Antibody recognition of the DUF1844 domain-containing protein from unclassified Candidatus Omnitrophota

The target is the DUF1844 domain-containing protein from unclassified Candidatus Omnitrophota, and the chain studied, possibly one domain of it, reads: MEASFSLFITGLMMEALLSLGELEHPVTHKKESNFQHAKLLIDTLEMLHKKTRNNLSKDEEEALNSVLYDLRMRFVSKVSEGDNK
The binder is an antibody Fv made of a heavy-chain (HC) and a light-chain (LC) variable domain, each numbered sequentially from its own first residue, and the starting version reads: VH: DVQLQESGPSLVKPSQTLSLTCSVTGDTKNLYLVSWIRKFPGNRLEYMGYVYDSGGTYYNPSLKSRISITRDTSKNQYYLDLNSVTTEDTATYYCANGLLSYWGQGTLVTVSA VL: DIVLTQSPATLSVTPGNSVSLSCRASQSVGSSLHWYQQKSHESPRLLIKAASKLESGIPSRFSGSGSGTDFTLSINSVETEDFGMYFCQQSGTPNQTFGGGTKLEIK

Co-folded model of the target and the binder:
């Protein structure tokens, strides 16, 4: 297994999903939320997108855009649910 | 509740840039993402793109060379610029939140010589 | 792009009767399919989010079902204020798309 941009982005995405409470933690088997951490991870992915401008393949660019979109939409949905409590 | 309102010119000449402003008021603490959508004559809706609170954007590939979506967080204002317009850009333009649950009233923009 | 095909294009109904509107996606969108009503000269109004979740303030006669590629909006006992256009919208990809709409009109 070689290091790749796609594997790195996937790792950050999974950590963000854990922080959003979308996945059970693989060790504790519990869903826990830390929305401040989730936002930091999403913003980190955005920073990486800016730093890699004009250096991604078309497939890499599309994958990163899809990951950012999915995470941003999940984040907005989750904070809206919490705000209603 | 969040209220969104579009403003800008109602008439734009071909080849010019269409510039619209979305002003947002109300409870904006969870407004992280603003989208632009347009409705063509004939009831066809097209998602144009979004801007996220940290400045990240996504643009519909059909518009990518012509569109810019930006924001000024201090004013709670979000901007749409569409370059090199043609009569085919005539539409009602809406801004909305990220979940598309709050929409502005829409503003009709006619592109005509 | 994910194409959303709505059927029928026009649906005529007598108030009091129930109807179902169809939206079929060209690729799976999971549950990221939403339903809107739009009346003349108004903005779209979200009715159903995530395939089946009723939006706050929307009458319970509206309901949604489906997942993947086949989705249904149901209106139980249509009221006169329900006439207008209905759109489905997918948010499963960054390039979100809308269906062509179903016009609900009085029979």
């Amino acid at each position: 297994m070689e290091a790749s941009f796609s594997l790195f982005i996937t790792g950050l995405m999974m950590e963000a999903l854990l922080s959003l409470g979308e996945l059970e933690h693989p060790v504790t088997h519990k869903k826990e939320s830390n929305f401040q951490h989730a936002k930091l991870l999403i913003d980190t992915l955005e920073m990486l997108h800016k730093k890699t401008r004009n250096n991604l393949s078309k497939d890499e660019e599309e994958a990163l855009n899809s990951v950012l979109y999915d995470l941003r939409m999940r984040f907005v949905s989750k904070v809206s649910e919490g705000d209603n409590k | 509740d969040v209220q969104l309102q579009e403003s800008g010119p109602s008439l734009v000449k071909p080849s010019q840039t269409l510039s619209l402003t979305c002003s947002v008021t109300g409870d904006t603490k969870n407004l992280y993402l603003v989208s632009w959508i347009r409705k063509f004559p004939g009831n066809r809706l097209e998602y144009m793109g979004y801007v996220y609170d940290s400045g990240g954007t996504y643009y519909n590939p059909s518009l990518k060379s012509r569109i810019s979506i930006t924001r000024d967080t201090s004013k709670n204002q979000y901007y749409l610029d569409l370059n090199s317009v043609t009569t085919e850009d005539t539409a009602t333009y809406y801004c909305a939140n990220g979940l598309l649950s709050y929409w502005g009233q829409g503003t009709l923009v006619t592109v005509s010589a | 792009d994910i194409v959303l095909t709505q059927s029928p294009a026009t649906l005529s109904v007598t108030p009091g009767n129930s109807v179902s509107l169809s939206c079929r996606a060209s690729q799976s969108v999971g549950s990221s399919l939403h339903w809107y009503q739009q009346k003349s000269h108004e903005s779209p109004r979200l009715l159903i989010k995530a395939a089946s979740k009723l939006e706050s303030g929307i009458p319970s006669r509206f309901s949604g079902s489906g997942s993947g590629t086949d989705f249904t909006l149901s209106i139980n006992s249509v009221e006169t204020e329900d006439f207008g256009m209905y759109f489905c919208q997918q948010s499963g990809t960054p390039n979100q798309t809308f269906g062509g709409g179903t016009k609900l009109e009085i029979k």
Every structure and every outcome described here was computed by a predictive model, and none has been checked at the bench.

The first design carried the swap D53F in HC. Variant D53F was annotated as strongly affinity-lowering, a prediction like all such calls here. D53 lies in CDR-H2, where in the template it formed a salt bridge with target K39, although it also sat near the like-charged target D43. The model could not place F53 with any confidence, so no replacement contact can be described. The likely reason for the large loss is that phenylalanine has no charge to offer the lysine. The template was kept.

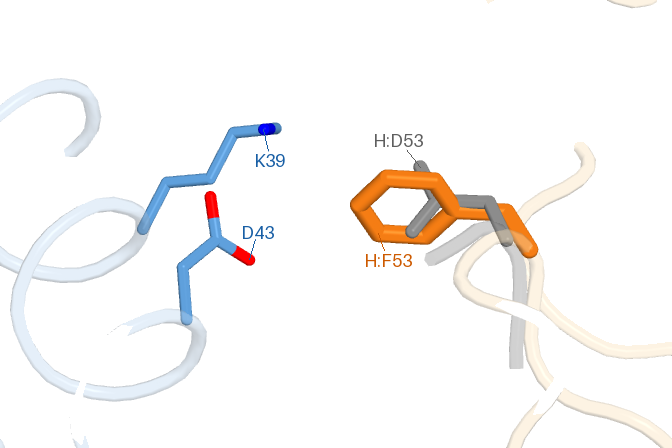
HC D53F, with the old side chain in gray, the new one in orange and target residues K39 and D43 in blue. Here and below, any dashes link polar atoms that lie close in one sampled model; only those that persist from model to model count as bonds in the text.

In LC, the swap P94T was made in CDR-L3. The P94T variant was predicted to bind the target about as well as the template. P94 rested against the ring of target Y69, and T94 did the same. Both side chains are small, and the threonine's hydroxyl found no hydrogen-bonding partner in the model, which probably explains why so little changed. P94 stayed in the template.

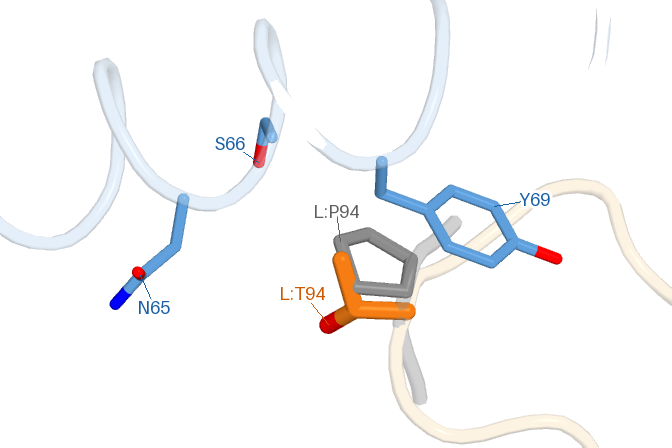
LC P94T beside target residues N65, S66 and Y69.

Another LC design tested G92Y, also in CDR-L3. G92Y was expected to leave the complex with the target unchanged. Glycine at this position only grazed target Y69, and the much larger tyrosine made no more of the neighborhood than that. The inference is that the side chain at 92 points to no useful surface, so its added size and aromaticity went unused. The template was not altered.

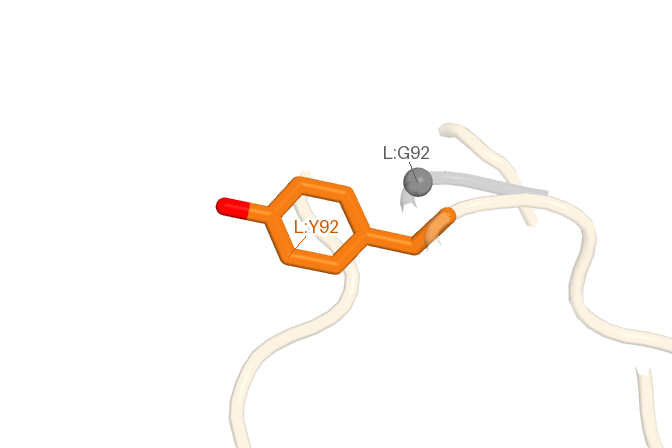
LC G92Y, where no target residue is close enough to be drawn.

The swap Q96F came next, again in CDR-L3 of LC. Looking at Q96F, the predicted binding verdict was unfavorable. Q96 had made a hydrogen bond to target Y69. F96 lay against Y69 and target M73 instead, HC Y50 gained contact with M73, and the backbone of HC S54 gained a hydrogen bond to target K50. The contact list therefore grew while the prediction fell. Loss of the polar bond to Y69 may be the cause, but the contacts alone do not settle it. Q96 was retained.

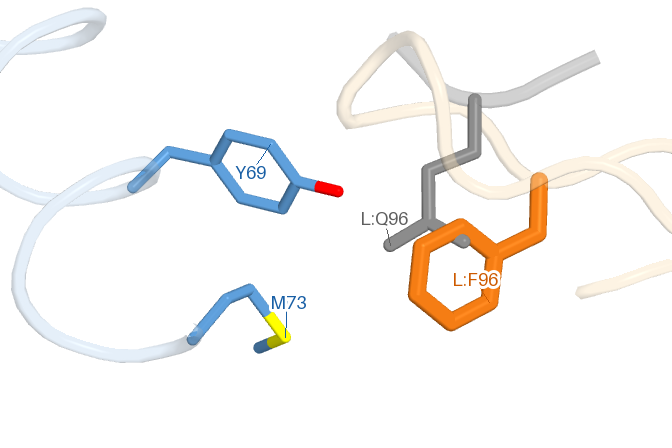
LC Q96F beside target residues Y69 and M73.

In HC, L33M altered a residue of CDR-H1. Here was the computed call for L33M: binding was up. L33 had made only marginal contact with target R72 and M73, whereas M33 lay firmly against both. Methionine is longer and more flexible than leucine and still nonpolar, which plausibly let it fill space that leucine left open. This swap was carried forward, so the template now held HC M33.

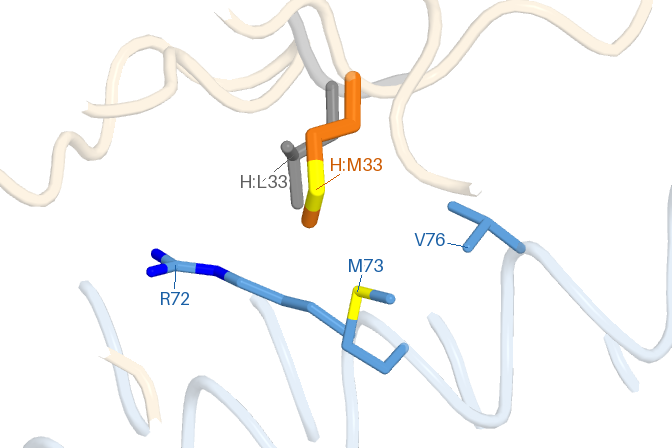
HC L33M beside target residues R72, M73 and V76.

On that updated template, LC S91R was tried in CDR-L3. Grafting S91R onto it was predicted to leave its grip on the target unchanged. The contact at 91 was a hydrogen bond from the LC backbone to target Y69, and it persisted with arginine in place. A bond made by the backbone need not depend on the side chain, which fits the flat result. HC D53 was also no longer listed as close to target D43, with no visible effect on the outcome. S91 remained.

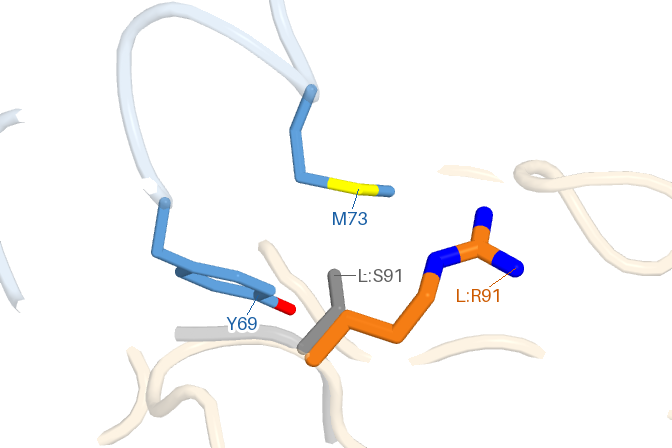
LC S91R beside target residues Y69 and M73.

HC S54H changed a residue of CDR-H2. Variant S54H was annotated, by prediction, as affinity-lowering. S54 had a hydrogen bond to target E46. H54 bonded to target K39 and D43 instead, and the neighboring backbone bond from HC G56 to E46 disappeared. The bulkier histidine probably disturbed the way this loop met E46, and its two new bonds did not make up for it. The template kept S54.

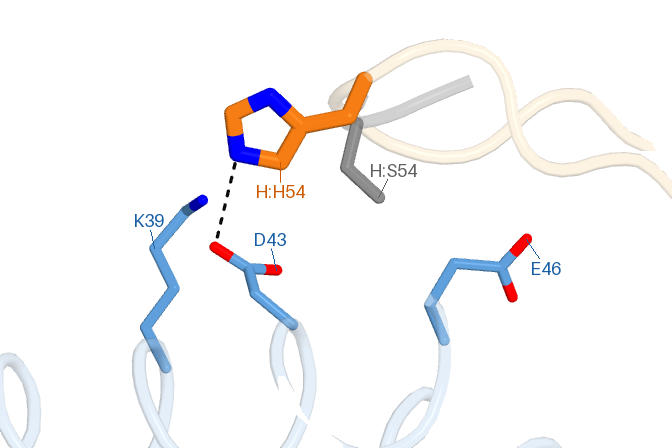
HC S54H beside target residues K39, D43 and E46.

The swap D53W returned to HC position 53 in CDR-H2. The D53W variant was predicted to bind the target far worse. The aspartate's salt bridge with target K39 was gone, and W53 lay against the lysine instead. Unlike the phenylalanine tried here earlier, the tryptophan was placed in a definite position, yet it too brought a large loss. The two results together suggest that K39 needs a negative charge opposite it, which an aromatic ring does not replace. D53 was retained.

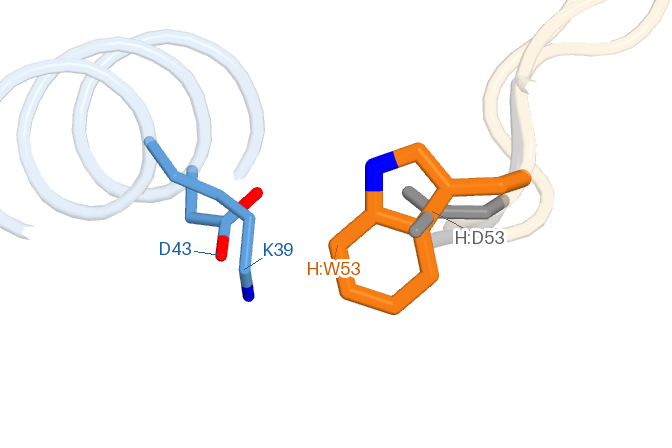
HC D53W beside target residues K39 and D43.

S54G, in HC, removed the side chain at position 54 of CDR-H2. S54G was expected to weaken the complex with the target. The hydrogen bond from S54 to target E46 was lost, and G54 merely brushed target K50. Glycine has no side chain to supply a polar group, which is the probable reason for the loss. HC D53 was no longer listed near target D43, but easing that repulsion would not be expected to do harm. S54 stayed in place.

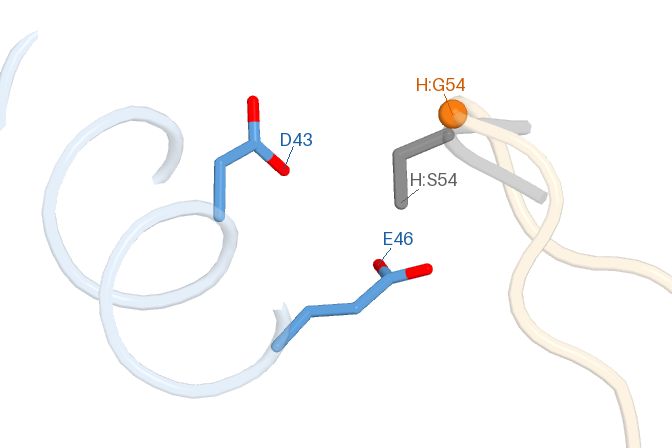
HC S54G beside target residues D43 and E46.

Y32I was a swap in CDR-H1 of HC. Looking at Y32I, the computed binding verdict was strongly unfavorable. Y32 had spread over target K39, F75 and V79. I32 touched F75 and V76 but no longer reached K39 or V79. Isoleucine is nonpolar but smaller than tyrosine and lacks its ring, so it probably covered too little of this patch. The template held on to Y32.

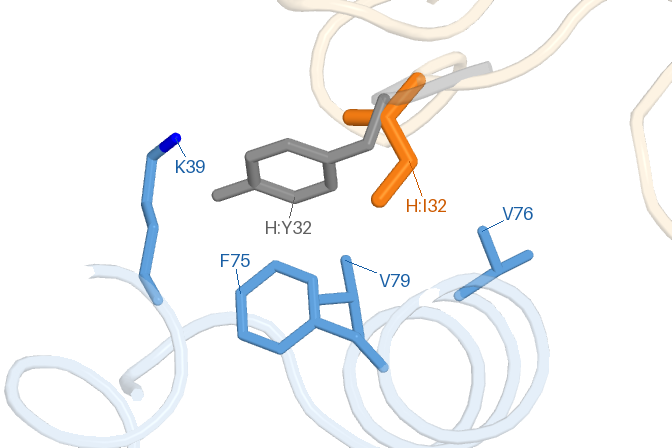
HC Y32I beside target residues K39, F75, V76 and V79.

Also in CDR-H1 of HC, N30S was tested. Here was the predicted call for N30S: binding was down. In the template, the N30 side chain made hydrogen bonds to the backbone of target V79 and to target N84, and it also lay against V79. S30 had only faint contact with target D83. Serine is polar too, but it is shorter, and that is the likely reason it failed to keep these bonds. N30 was kept.

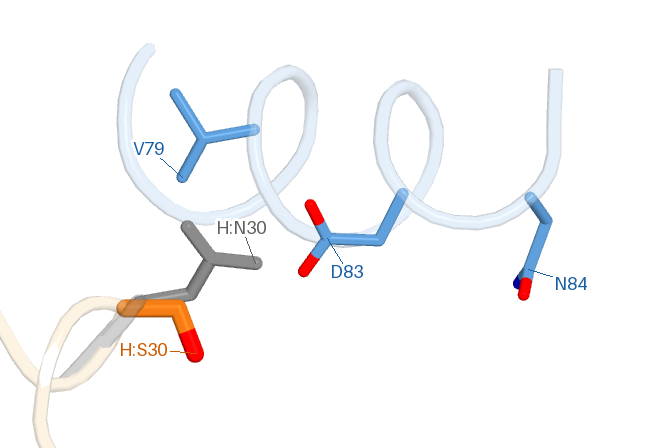
HC N30S beside target residues V79, D83 and N84.

Y32Q put a different side chain at HC position 32 in CDR-H1. Grafting Y32Q onto the template was predicted to loosen its grip on the target. The contacts of Y32 with target K39, F75 and V79 gave way to a single one with V76, and HC N30 lost its hydrogen bond to the backbone of V79. Glutamine is polar and has no ring, so it was probably a poor match for a largely nonpolar patch. With isoleucine also unfavorable here, neither greasiness nor length alone seemed to stand in for tyrosine. The template was unchanged.

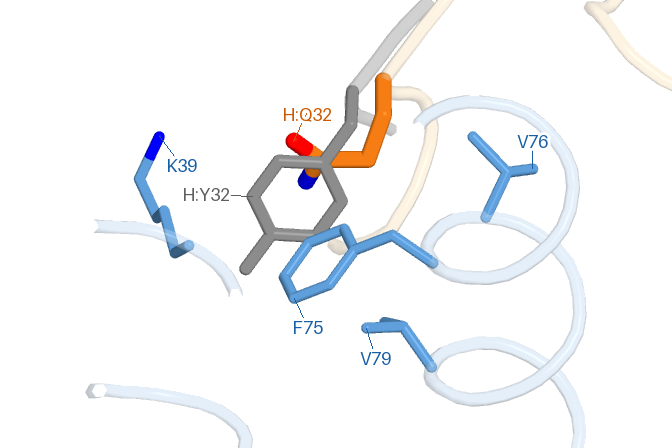
HC Y32Q beside target residues K39, F75, V76 and V79.

Y52W was a swap in CDR-H2 of HC. Variant Y52W was annotated, by prediction, as affinity-enhancing. Y52 had touched target I42 and R72. W52 kept both, added contact with K39, F75 and V76, and formed a hydrogen bond to D43. Nearby, HC D53 came to lie against K39 and was no longer listed as close to D43, while HC S54 gained a hydrogen bond to D43. The larger aromatic surface of tryptophan, which can still hydrogen-bond, is the likely source of the gain. The template now carried L33M/Y52W in HC.

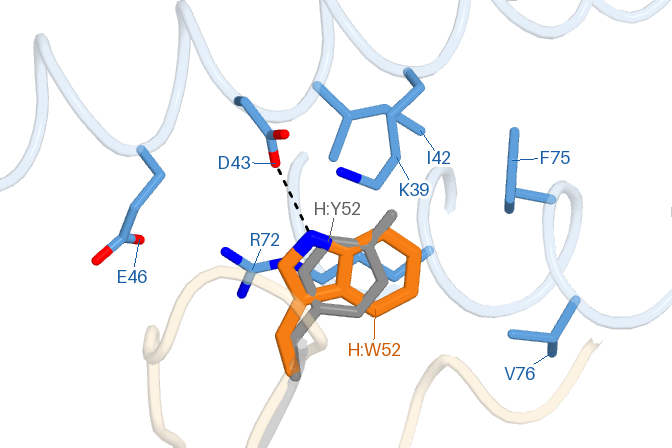
HC Y52W beside target residues K39, I42, D43, E46, R72, F75 and V76.

In LC, P94Q was introduced in CDR-L3. The P94Q variant was predicted to bind the target better. P94 had rested on target Y69, and Q94 did likewise, with no new hydrogen bond listed. The contacts therefore do not explain the gain. Threonine at this position had been neutral, though on the earlier template, so polarity alone is not a safe explanation either. Q94 was carried forward alongside the two HC swaps.

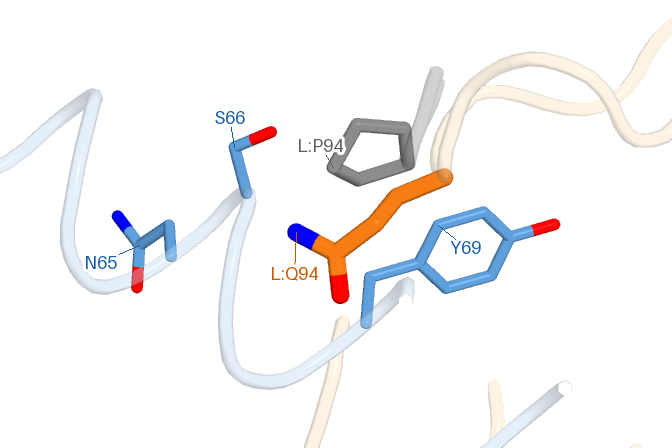
LC P94Q beside target residues N65, S66 and Y69.

The swap L99F was made in CDR-H3 of HC. L99F was expected to weaken the complex with the target. L99 had rested against target V76, a match of two nonpolar side chains. F99 lay against target S77 instead. Exchanging a nonpolar neighbor for a small polar one is a plausible reason for the loss, since the bulkier ring apparently did not settle where leucine had. L99 was retained.

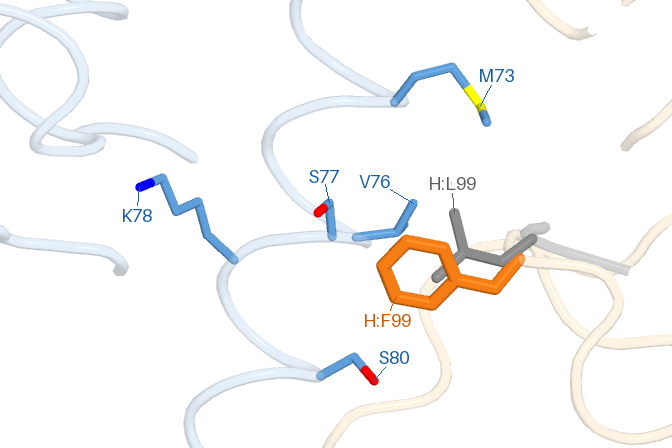
HC L99F beside target residues M73, V76, S77, K78 and S80.

G92S was a swap in CDR-L3 of LC. Looking at G92S, the predicted binding verdict was neutral. Both the glycine and the serine had only glancing contact with target Y69. As with tyrosine at this position, the new side chain probably had nothing within reach to bind, so its hydroxyl counted for little. The template stayed as it was.

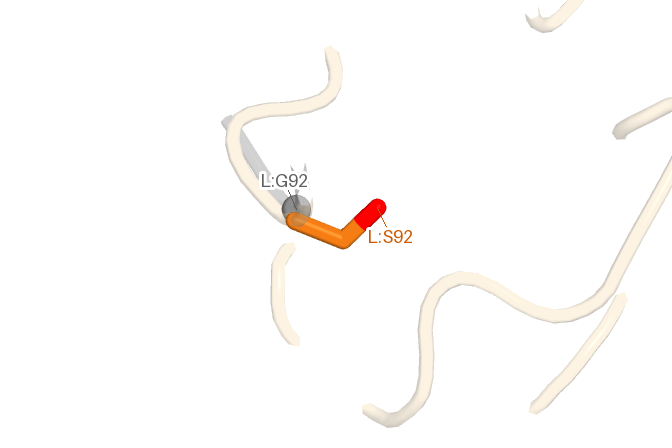
LC G92S, where no target residue is close enough to be drawn.

S91M, also in CDR-L3 of LC, was modelled next. Here was the computed call for S91M: binding was flat. The backbone hydrogen bond to target Y69 was present before and after. Arginine had been neutral here as well, so a long side chain, whether charged or nonpolar, seemed to add nothing while that backbone bond held. S91 was kept.

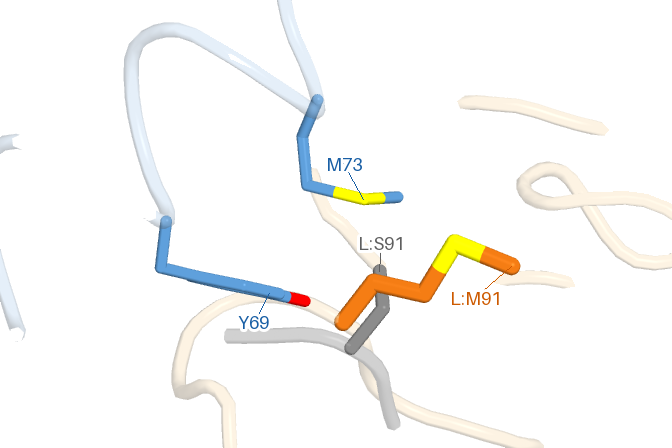
LC S91M beside target residues Y69 and M73.

G92R placed a charged side chain in CDR-L3 of LC. Grafting G92R onto the template was predicted to leave its grip on the target unchanged. Contact with target Y69 was as slight as before. Length and positive charge apparently found no partner, in keeping with the tyrosine and serine results. G92 remained.

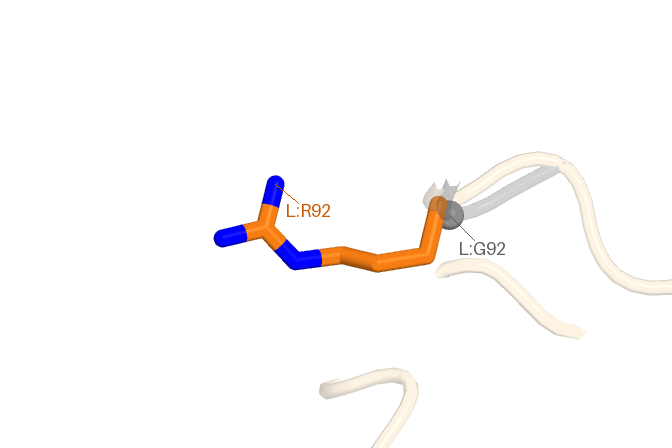
LC G92R, where no target residue is close enough to be drawn.

The best design overall was therefore HC L33M/Y52W with LC P94Q, predicted to bind far better than the starting antibody, and its sequence reads: VH: DVQLQESGPSLVKPSQTLSLTCSVTGDTKNLYMVSWIRKFPGNRLEYMGYVWDSGGTYYNPSLKSRISITRDTSKNQYYLDLNSVTTEDTATYYCANGLLSYWGQGTLVTVSA VL: DIVLTQSPATLSVTPGNSVSLSCRASQSVGSSLHWYQQKSHESPRLLIKAASKLESGIPSRFSGSGSGTDFTLSINSVETEDFGMYFCQQSGTQNQTFGGGTKLEIK

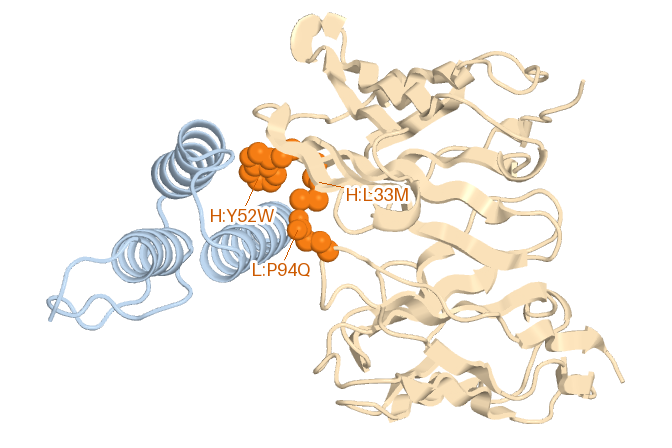
The whole final complex, with the target in pale blue, the binder in pale orange and the side chains that differ from the start shown as orange spheres.

For this target, the predictions favor an interface carried mainly by HC. Position 53 should keep its aspartate opposite target K39, since both aromatic replacements brought large losses. Position 52 favors a broad aromatic side chain, with tryptophan ahead of tyrosine, over K39, I42, R72 and F75. Position 32 favors tyrosine over isoleucine or glutamine, and position 33 favors methionine over leucine beside R72 and M73. Small or polar anchors matter too: N30 near V79 and D83, and S54 near D43 and E46, both lost ground when replaced. L99 suits V76 better than phenylalanine does.

In LC, target Y69 is the focus. Q96 is worth keeping for its hydrogen bond, and Q94 is favored for reasons the contacts leave open. Positions 91 and 92 tolerated every swap tried, so they offer freedom but little expected gain. What to avoid is removing the charge facing K39, shrinking the tyrosine at HC 32, or trading a well-placed hydrogen bond for bulk.